User: The target is a WYL domain-containing protein from an unclassified Streptomyces, possibly just one domain of it.

Target sequence: MIRTLRTARRSLRAALAAGRHMVSAAISAHHRLLVRLLAAADTGAVVRIRYQDQHGTVSVRDISPHTLRPTNAGDITVRAFDWRDGEDTTFRTDRIQLAA

Starting nanobody, numbered sequentially along the chain: QVQLQESGGGLVQAGGSLRLSCAASGRTSGIFAMGWYRQAPGKERELVATINNSGYTNYADSVRGRFTIARDNAKNTVYLQMNSLNPEDTAVYYCNARQLTRGRDGSIPYWGQGTQVTVSS

Predicted starting complex, target first:
């Protein structure tokens, strides 16, 4: 009984530590994305992204970022020219992954 | 405002070449992309080629490898070299430029009057 409780406590601590590392890595990846988008807006570079829309559909786009803005909900969006569709589009940055 | 002046269209035999030119004038600050669209009778206007300030190019699949877009470094002039033309390339070709808005929350497209390209078989 006591050994089982110690094992359960150690497993919980390990799971919480893994969760903190996963959250930290996700924050770091999102920060690197924002830096890349801001740099591209300044330099005129084109960024290739993988974007998941509100319906879960994933697409690859080449974008020319214009500006980043927070929403009232606290999300960060990028306004960009979307070379695939030939128009300006607003992308939620939490739905973006950088693509090769 | 921005004015676009196109030149270089005309009649050419299949397998031939043409070079289109487009010069932008007026308030050209904030133009970040220029290019060419085309519209054949009864069809929607479609992208042909675009180029941005950093040299990124985008081509329609139907023209890739046959057409080349280039930008004059003196600024605000683009060229479309069209090689290996075929009758399906027959259309009015429109120059396009995109200019960032003052607030950088969008861009404004500008269009030329168009130049006819006709490819005979």

Model: Every structure and effect described here is a computed prediction, with no binding measurements behind it.

User: What is your best estimate of whether R104Q strengthens, weakens or preserves binding?

Model: Weakens, by this estimate. Arg104, in the binder's CDR3 loop, hydrogen-bonds to the backbone of the target's Ala41 and His66. Glutamine only grazes the target, probably lacking the reach and charged tip that suit those backbone groups. The starting design remains the baseline.

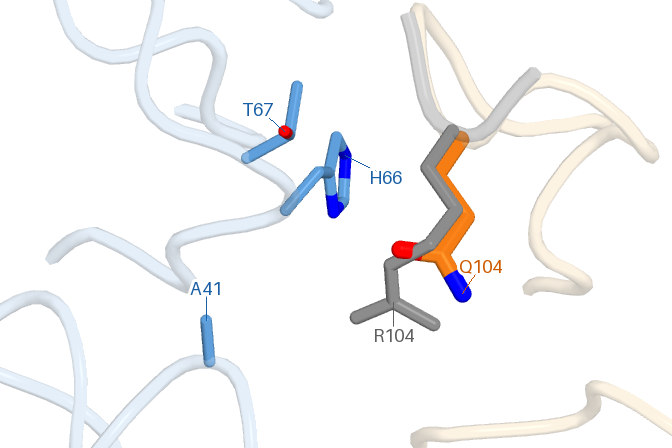
R104Q near target Ala41, His66 and Thr67, with the old side chain gray, the new one orange and target residues blue. Only one of the repeated predictions is pictured each time, with dashes for its possible hydrogen bonds; the discussion ignores those that don't recur across predictions.

User: What is the expected effect of Y56I with R98D?

Model: Expected to diminish binding greatly. In the baseline, Tyr56 in CDR2 lies against the target's Val46, Asp62 and Trp83 and hydrogen-bonds to Asp62. Arg98 in CDR3 rests on target Phe81 and forms a salt bridge with Asp88. The candidate has no reliable placement. Losing the ring or putting an acid near Asp88 could each be responsible.

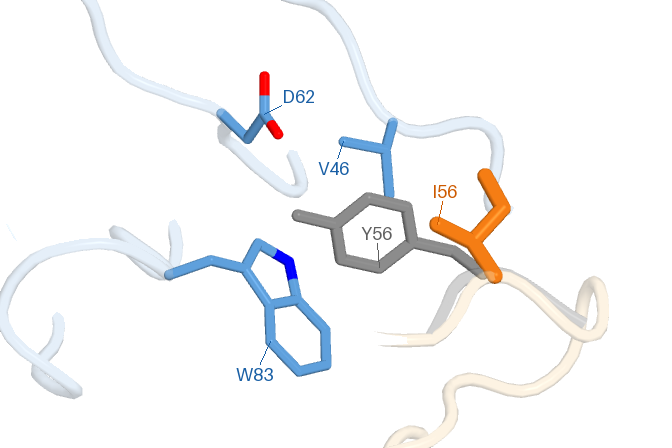
Y56I overlaid on the baseline pose, with target Val46, Asp62 and Trp83.

User: Does L100G with S107F improve binding?

Model: No, it is predicted to make binding worse. In CDR3, glycine gives up Leu100's contact with target His66, while Phe107 trades serine's hydrogen bonds to target Asp88 for packing on His66 and Phe81. The binder shifts, gaining framework contacts with target Gly86 but losing CDR2's bonds to Gly44. Neither change can be blamed alone.

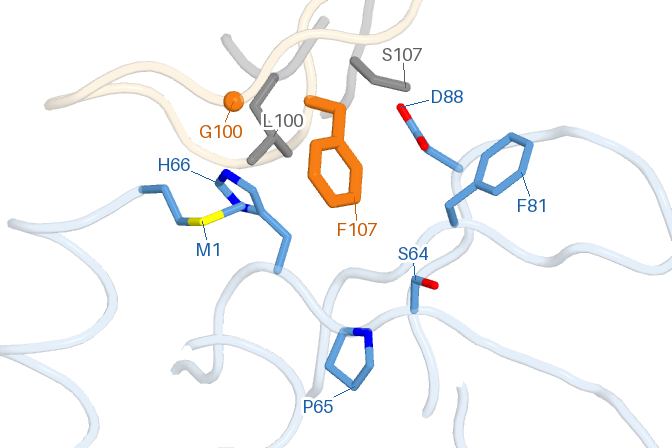
S107F and L100G near target His66, Phe81 and Asp88.

User: Would the S54D candidate bind more weakly than the baseline, or more strongly?

Model: More strongly, the prediction suggests, so it becomes the baseline. Ser54 in CDR2 bonds to the backbone of target Gly44, whereas aspartate sits against Ala45. The binder's Asn52 moves from target Trp83 to Val46 and bonds to Ser64, while its Asn58 loses a bond to Trp83 and its Arg98 loses the salt bridge. This mixed exchange does not clearly explain the gain.

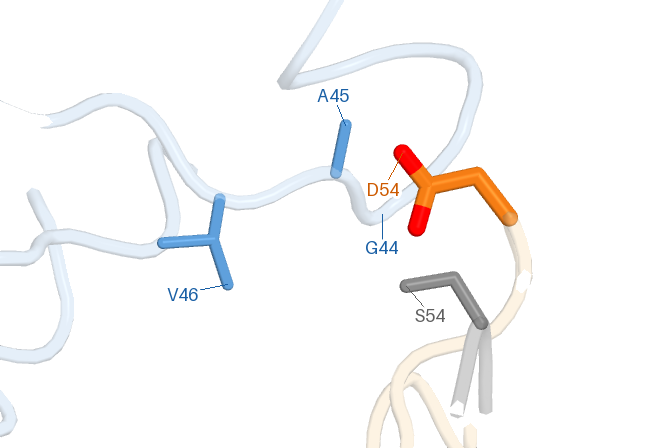
S54D beside target Gly44, Ala45 and Val46.

User: Would a candidate with N53S and D105S outcompete the baseline?

Model: Plausibly not; they are predicted to be evenly matched, so the baseline stays. In CDR2, Ser53 bonds to the backbone of target Thr43, which asparagine only brushes. In CDR3, Ser105 keeps aspartate's backbone hydrogen bond to target Arg79, a link that needs no particular side chain.

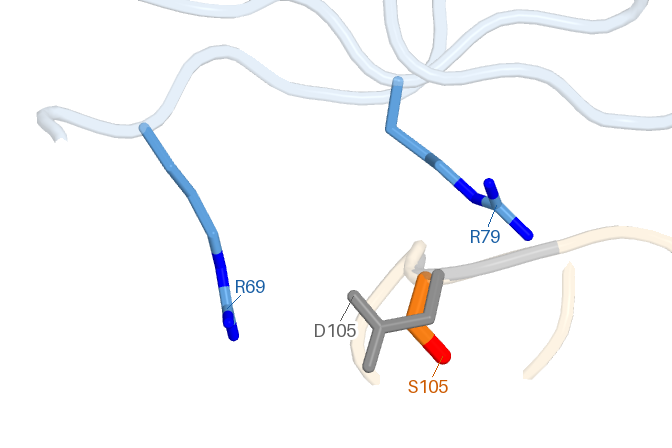
D105S beside target Arg69 and Arg79.

User: By your estimate, do N52D and N58L together strengthen, weaken or preserve binding?

Model: They strengthen it, by this estimate, and both join S54D in the baseline. In CDR2, Asp52 still lies against target Val46 but bonds to its backbone in place of Ser64. Asn58 hardly reaches target Asp62, whereas leucine packs against both Asp62 and Trp83. The binder's Asp54 leaves Ala45. Carboxylates accept backbone hydrogen bonds well and leucine suits an aromatic face, so either change may contribute.

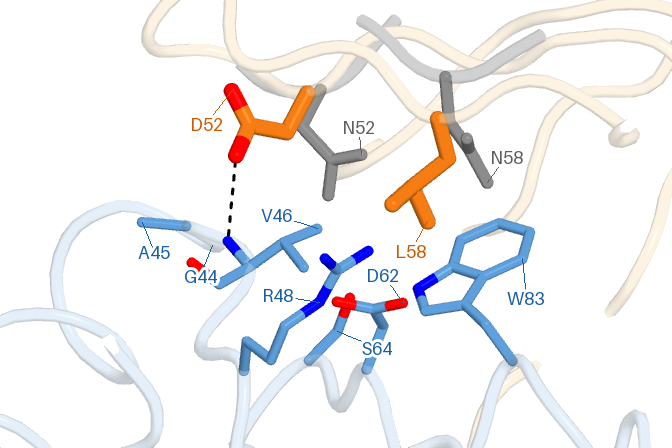
N52D and N58L with target Val46, Asp62, Ser64 and Trp83.

User: Briefly, what should D105E do to binding?

Model: It is expected to have essentially no effect, and is not kept. The binder's Asp105 now forms a salt bridge with target Arg69 alongside its backbone bond to Arg79. Glutamate preserves both, so its extra length seems to be accommodated.

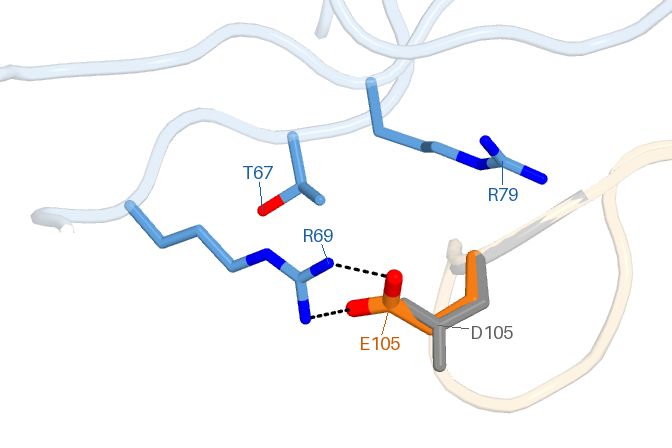
D105E near target Thr67, Arg69 and Arg79.

User: Is binding improved by R98D with L100R?

Model: No, it is predicted to be far worse. In the baseline, Arg98 rests on target Phe81 and Leu100 on His66, but this candidate finds no dependable pose. Aspartate may be too short to cover Phe81, and a charged group may suit the leucine's site poorly. Their effects cannot be separated here.

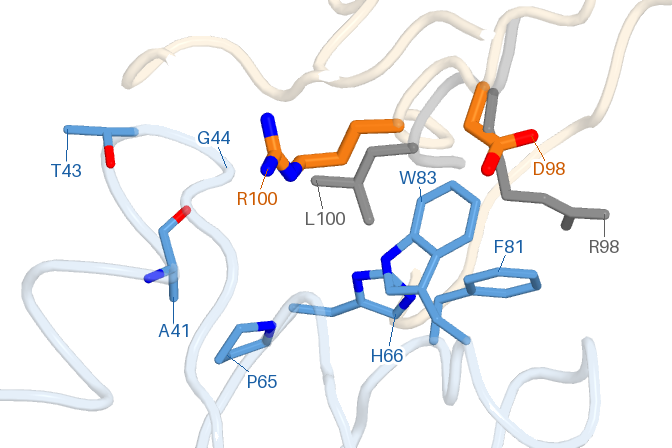
R98D and L100R overlaid on the baseline pose, with target His66, Phe81 and Trp83.

User: Would G106Y bind more weakly or more strongly than the baseline?

Model: Probably neither; the predictions are roughly equal, and glycine stays. Gly106 in CDR3 skims the target's His66 and Asp88, and tyrosine merely skims Arg79 and Asp88. The ring apparently finds nothing to settle against.

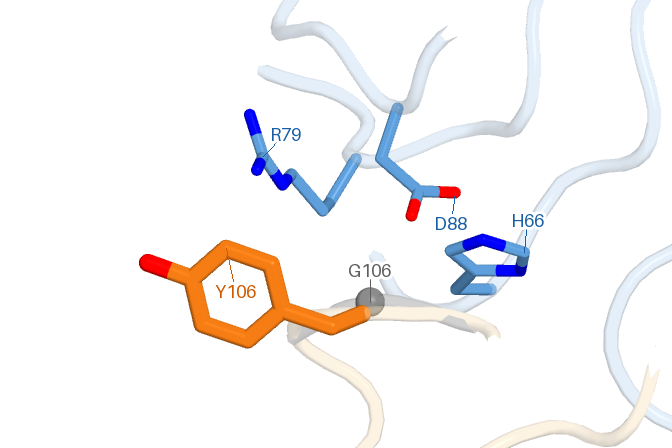
G106Y near target His66, Arg79 and Asp88.

User: Would T50M outcompete the baseline?

Model: Plausibly not; they look evenly matched in the prediction. Threonine and methionine at this CDR2 position both lie against target Trp83, so the longer side chain seems to add little, although the binder's Tyr56 regains its bond to Asp62. The baseline stays.

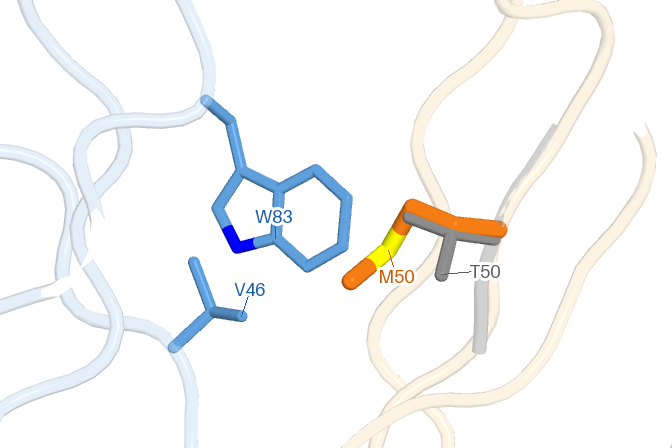
T50M beside target Val46 and Trp83.

User: What is your estimate for F32T with G103K: strengthened, weakened or preserved binding?

Model: Greatly weakened, by this estimate. Phe32 in CDR1 covers the target's Ser64, His66 and Phe81, while Gly103 in CDR3 just brushes Arg69. Neither replacement holds a lasting contact, and the binder shifts, pulling its Asp52 off Val46 and its Leu100 off His66. Losing the ring is a plausible cause, but lysine near Arg69 could also matter.

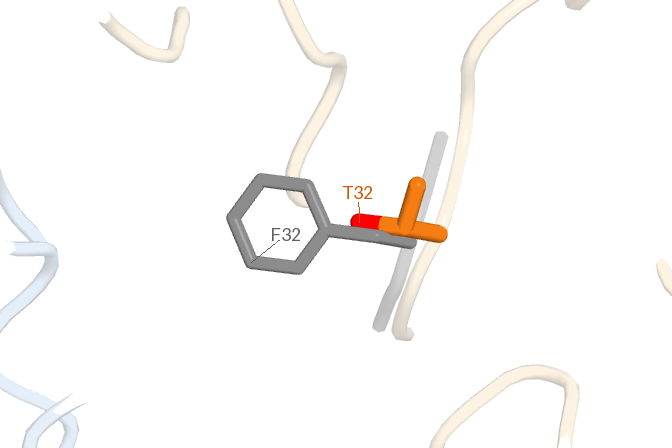
F32T with the earlier binder overlaid on the new pose, and no target residue close enough to draw.

User: What effect is expected from R104Q on the current baseline?

Model: It is expected to diminish binding greatly. Here Arg104 bonds to the backbone of target Ala41 and His66 and also leans on Thr67. With glutamine, no trustworthy pose emerges. This change stands alone, suggesting that the arginine is an anchor the revised CDR2 cannot replace.

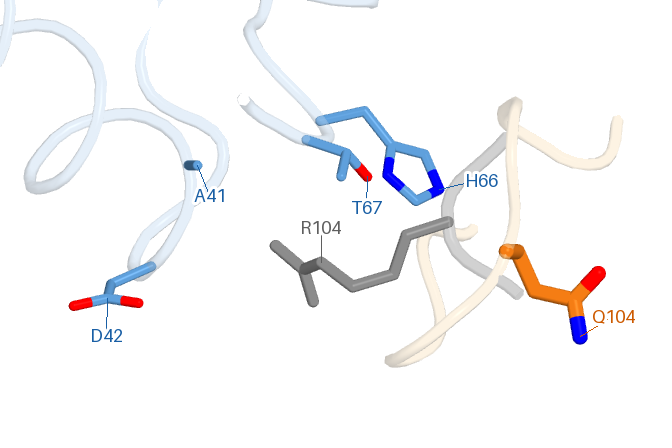
R104Q near target Ala41, Asp42, His66 and Thr67.

User: Does L100Y with R104E improve binding?

Model: No, predicted binding is far worse, and the placement becomes uncertain. Glutamate cannot donate the hydrogen bonds that Arg104 offers the target's backbone. That could be enough, which leaves open whether tyrosine can replace Leu100 against target His66.

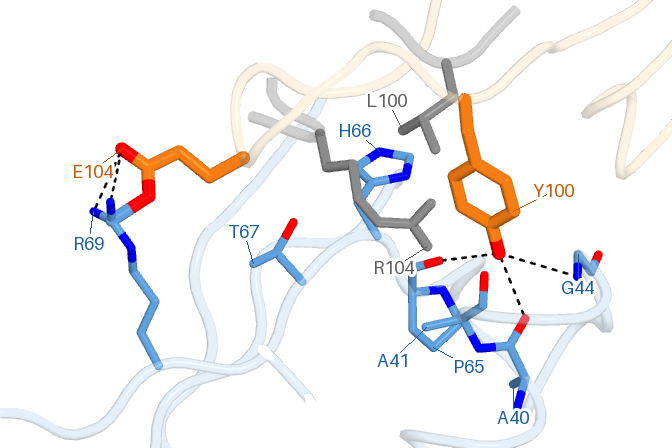
R104E and L100Y near target Ala41, His66, Thr67 and Arg69.

User: Would L100K be weaker or stronger than the baseline?

Model: Much weaker, according to the prediction. Swapping only the leucine that rests on target His66 leaves the binder without a convincing pose. The site probably favors a compact nonpolar side chain over a long charged one.

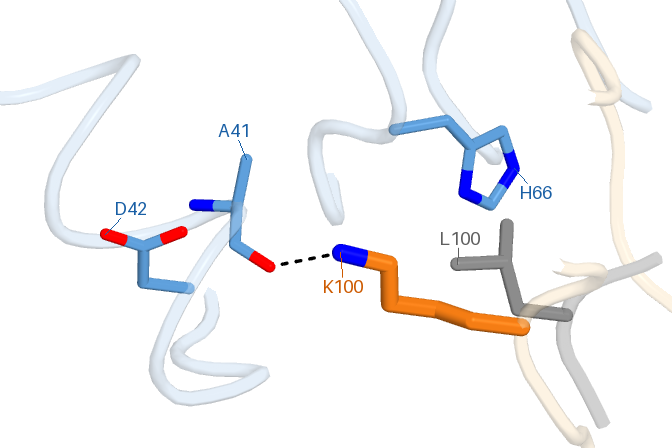
L100K near target Ala41, Asp42 and His66.

User: Would a candidate with F32Y and R104Y outcompete the baseline?

Model: No, it is predicted to lose by a wide margin, with no settled pose. Tyr32 adds a hydroxyl to the ring that covers target Ser64, His66 and Phe81, while Tyr104 removes the arginine's backbone-binding tip. The latter might suffice, so the hydroxyl's effect is unknown.

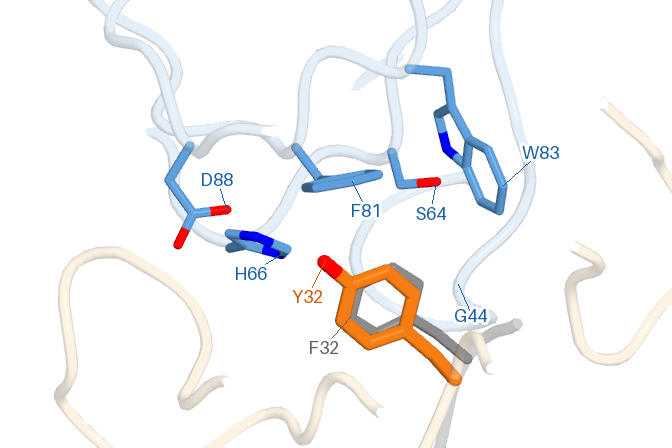
F32Y near target Ser64, His66 and Phe81.

User: Would you estimate that R98I with D105T strengthens, weakens or preserves binding?

Model: Weakens it sharply, by this estimate. The candidate cannot be placed with confidence, whereas the baseline has Arg98 on target Phe81 and Asp105 linked to Arg69 and Arg79. Since position 105 tolerates serine and glutamate, losing Arg98 is the likelier cause, though threonine is not cleared.

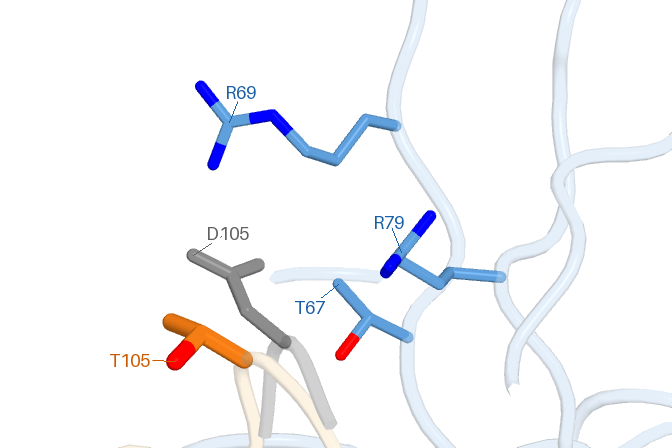
D105T beside target Thr67, Arg69 and Arg79.

User: In short, what is the expected effect of D54G with D105W?

Model: Little or no effect is expected, so the baseline stands. Glycine drops the hydrogen bond that Asp54 now makes to target Thr43. Trp105 gives up the salt bridge but spreads over the target's Thr67, Arg69 and Arg79, keeping the backbone bond, while the binder's Arg104 leaves Thr67. New packing may offset these losses.

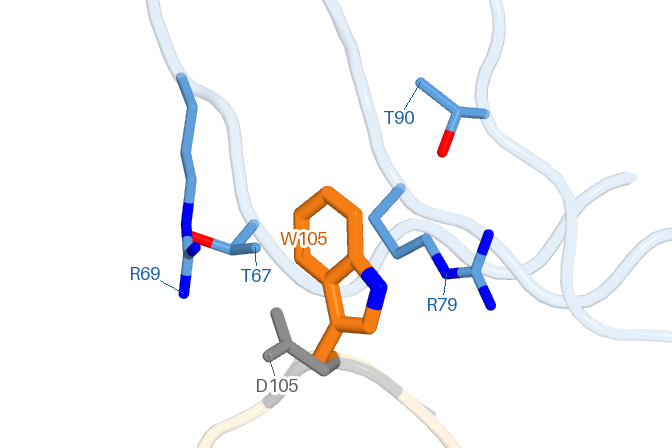
D105W with target Thr67, Arg69, Arg79 and Thr90.

User: Does F32N with R104S improve binding?

Model: No, the prediction is far worse. Neither small polar replacement stays in touch with the target, so Phe32's packing and Arg104's backbone bonds both vanish. The binder slides, bringing framework residues against target Trp83 and Gly86 while losing its hold on Val46 and His66. Either change could drive this.

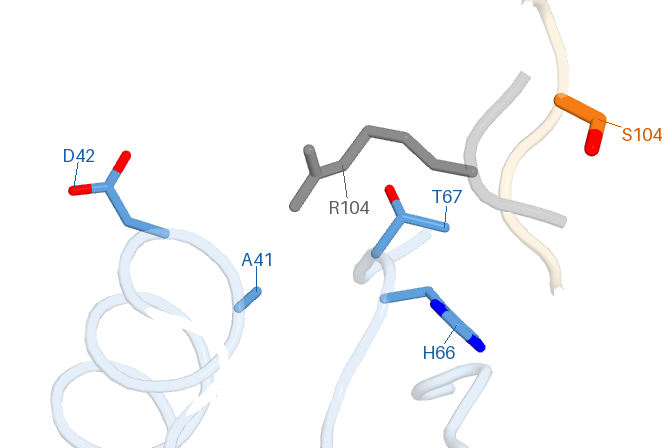
R104S near target Ala41, Asp42, His66 and Thr67.

User: Which design is best overall?

Model: The baseline carrying N52D, S54D and N58L, all in CDR2. It is predicted to bind far better than the starting design, with a confidently modelled interface.

Final sequence: QVQLQESGGGLVQAGGSLRLSCAASGRTSGIFAMGWYRQAPGKERELVATIDNDGYTLYADSVRGRFTIARDNAKNTVYLQMNSLNPEDTAVYYCNARQLTRGRDGSIPYWGQGTQVTVSS

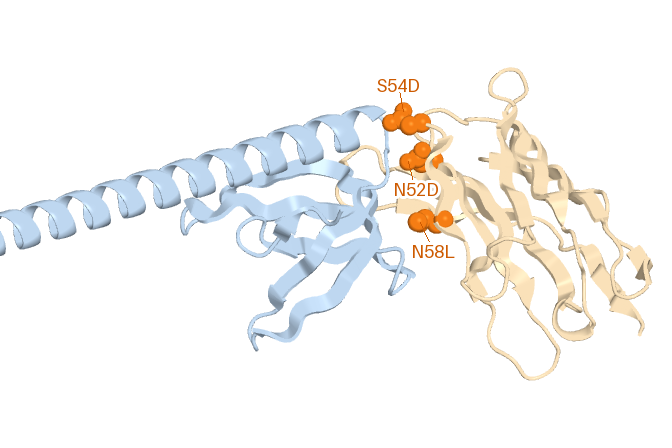
The final complex, with the target pale blue, the binder pale orange and the changed side chains as orange spheres.

User: What does this target want from a binder?

Model: The predictions most clearly favor arginine at binder position 104, bonding to the backbone of target Ala41 and His66, and nonpolar leucine at 100, against His66. They also support keeping Phe32 and Arg98 on target Phe81, and Ser107 bonded to Asp88, although these are only ever changed alongside other residues.

In CDR2, they favor Asp52 at the backbone of target Val46 together with Leu58 against Trp83, near Tyr56 on Val46. Asp54 helps when introduced, though it can be lost in combination with Trp105. Binder positions 50, 53, 105 and 106 accept some substitutions without gain, and at 105 the backbone bond to target Arg79 seems more important than the charge.

The predictions argue against replacing Arg104, putting a positive charge at 100, or stripping away the side chains that cover the target's His66 and Phe81.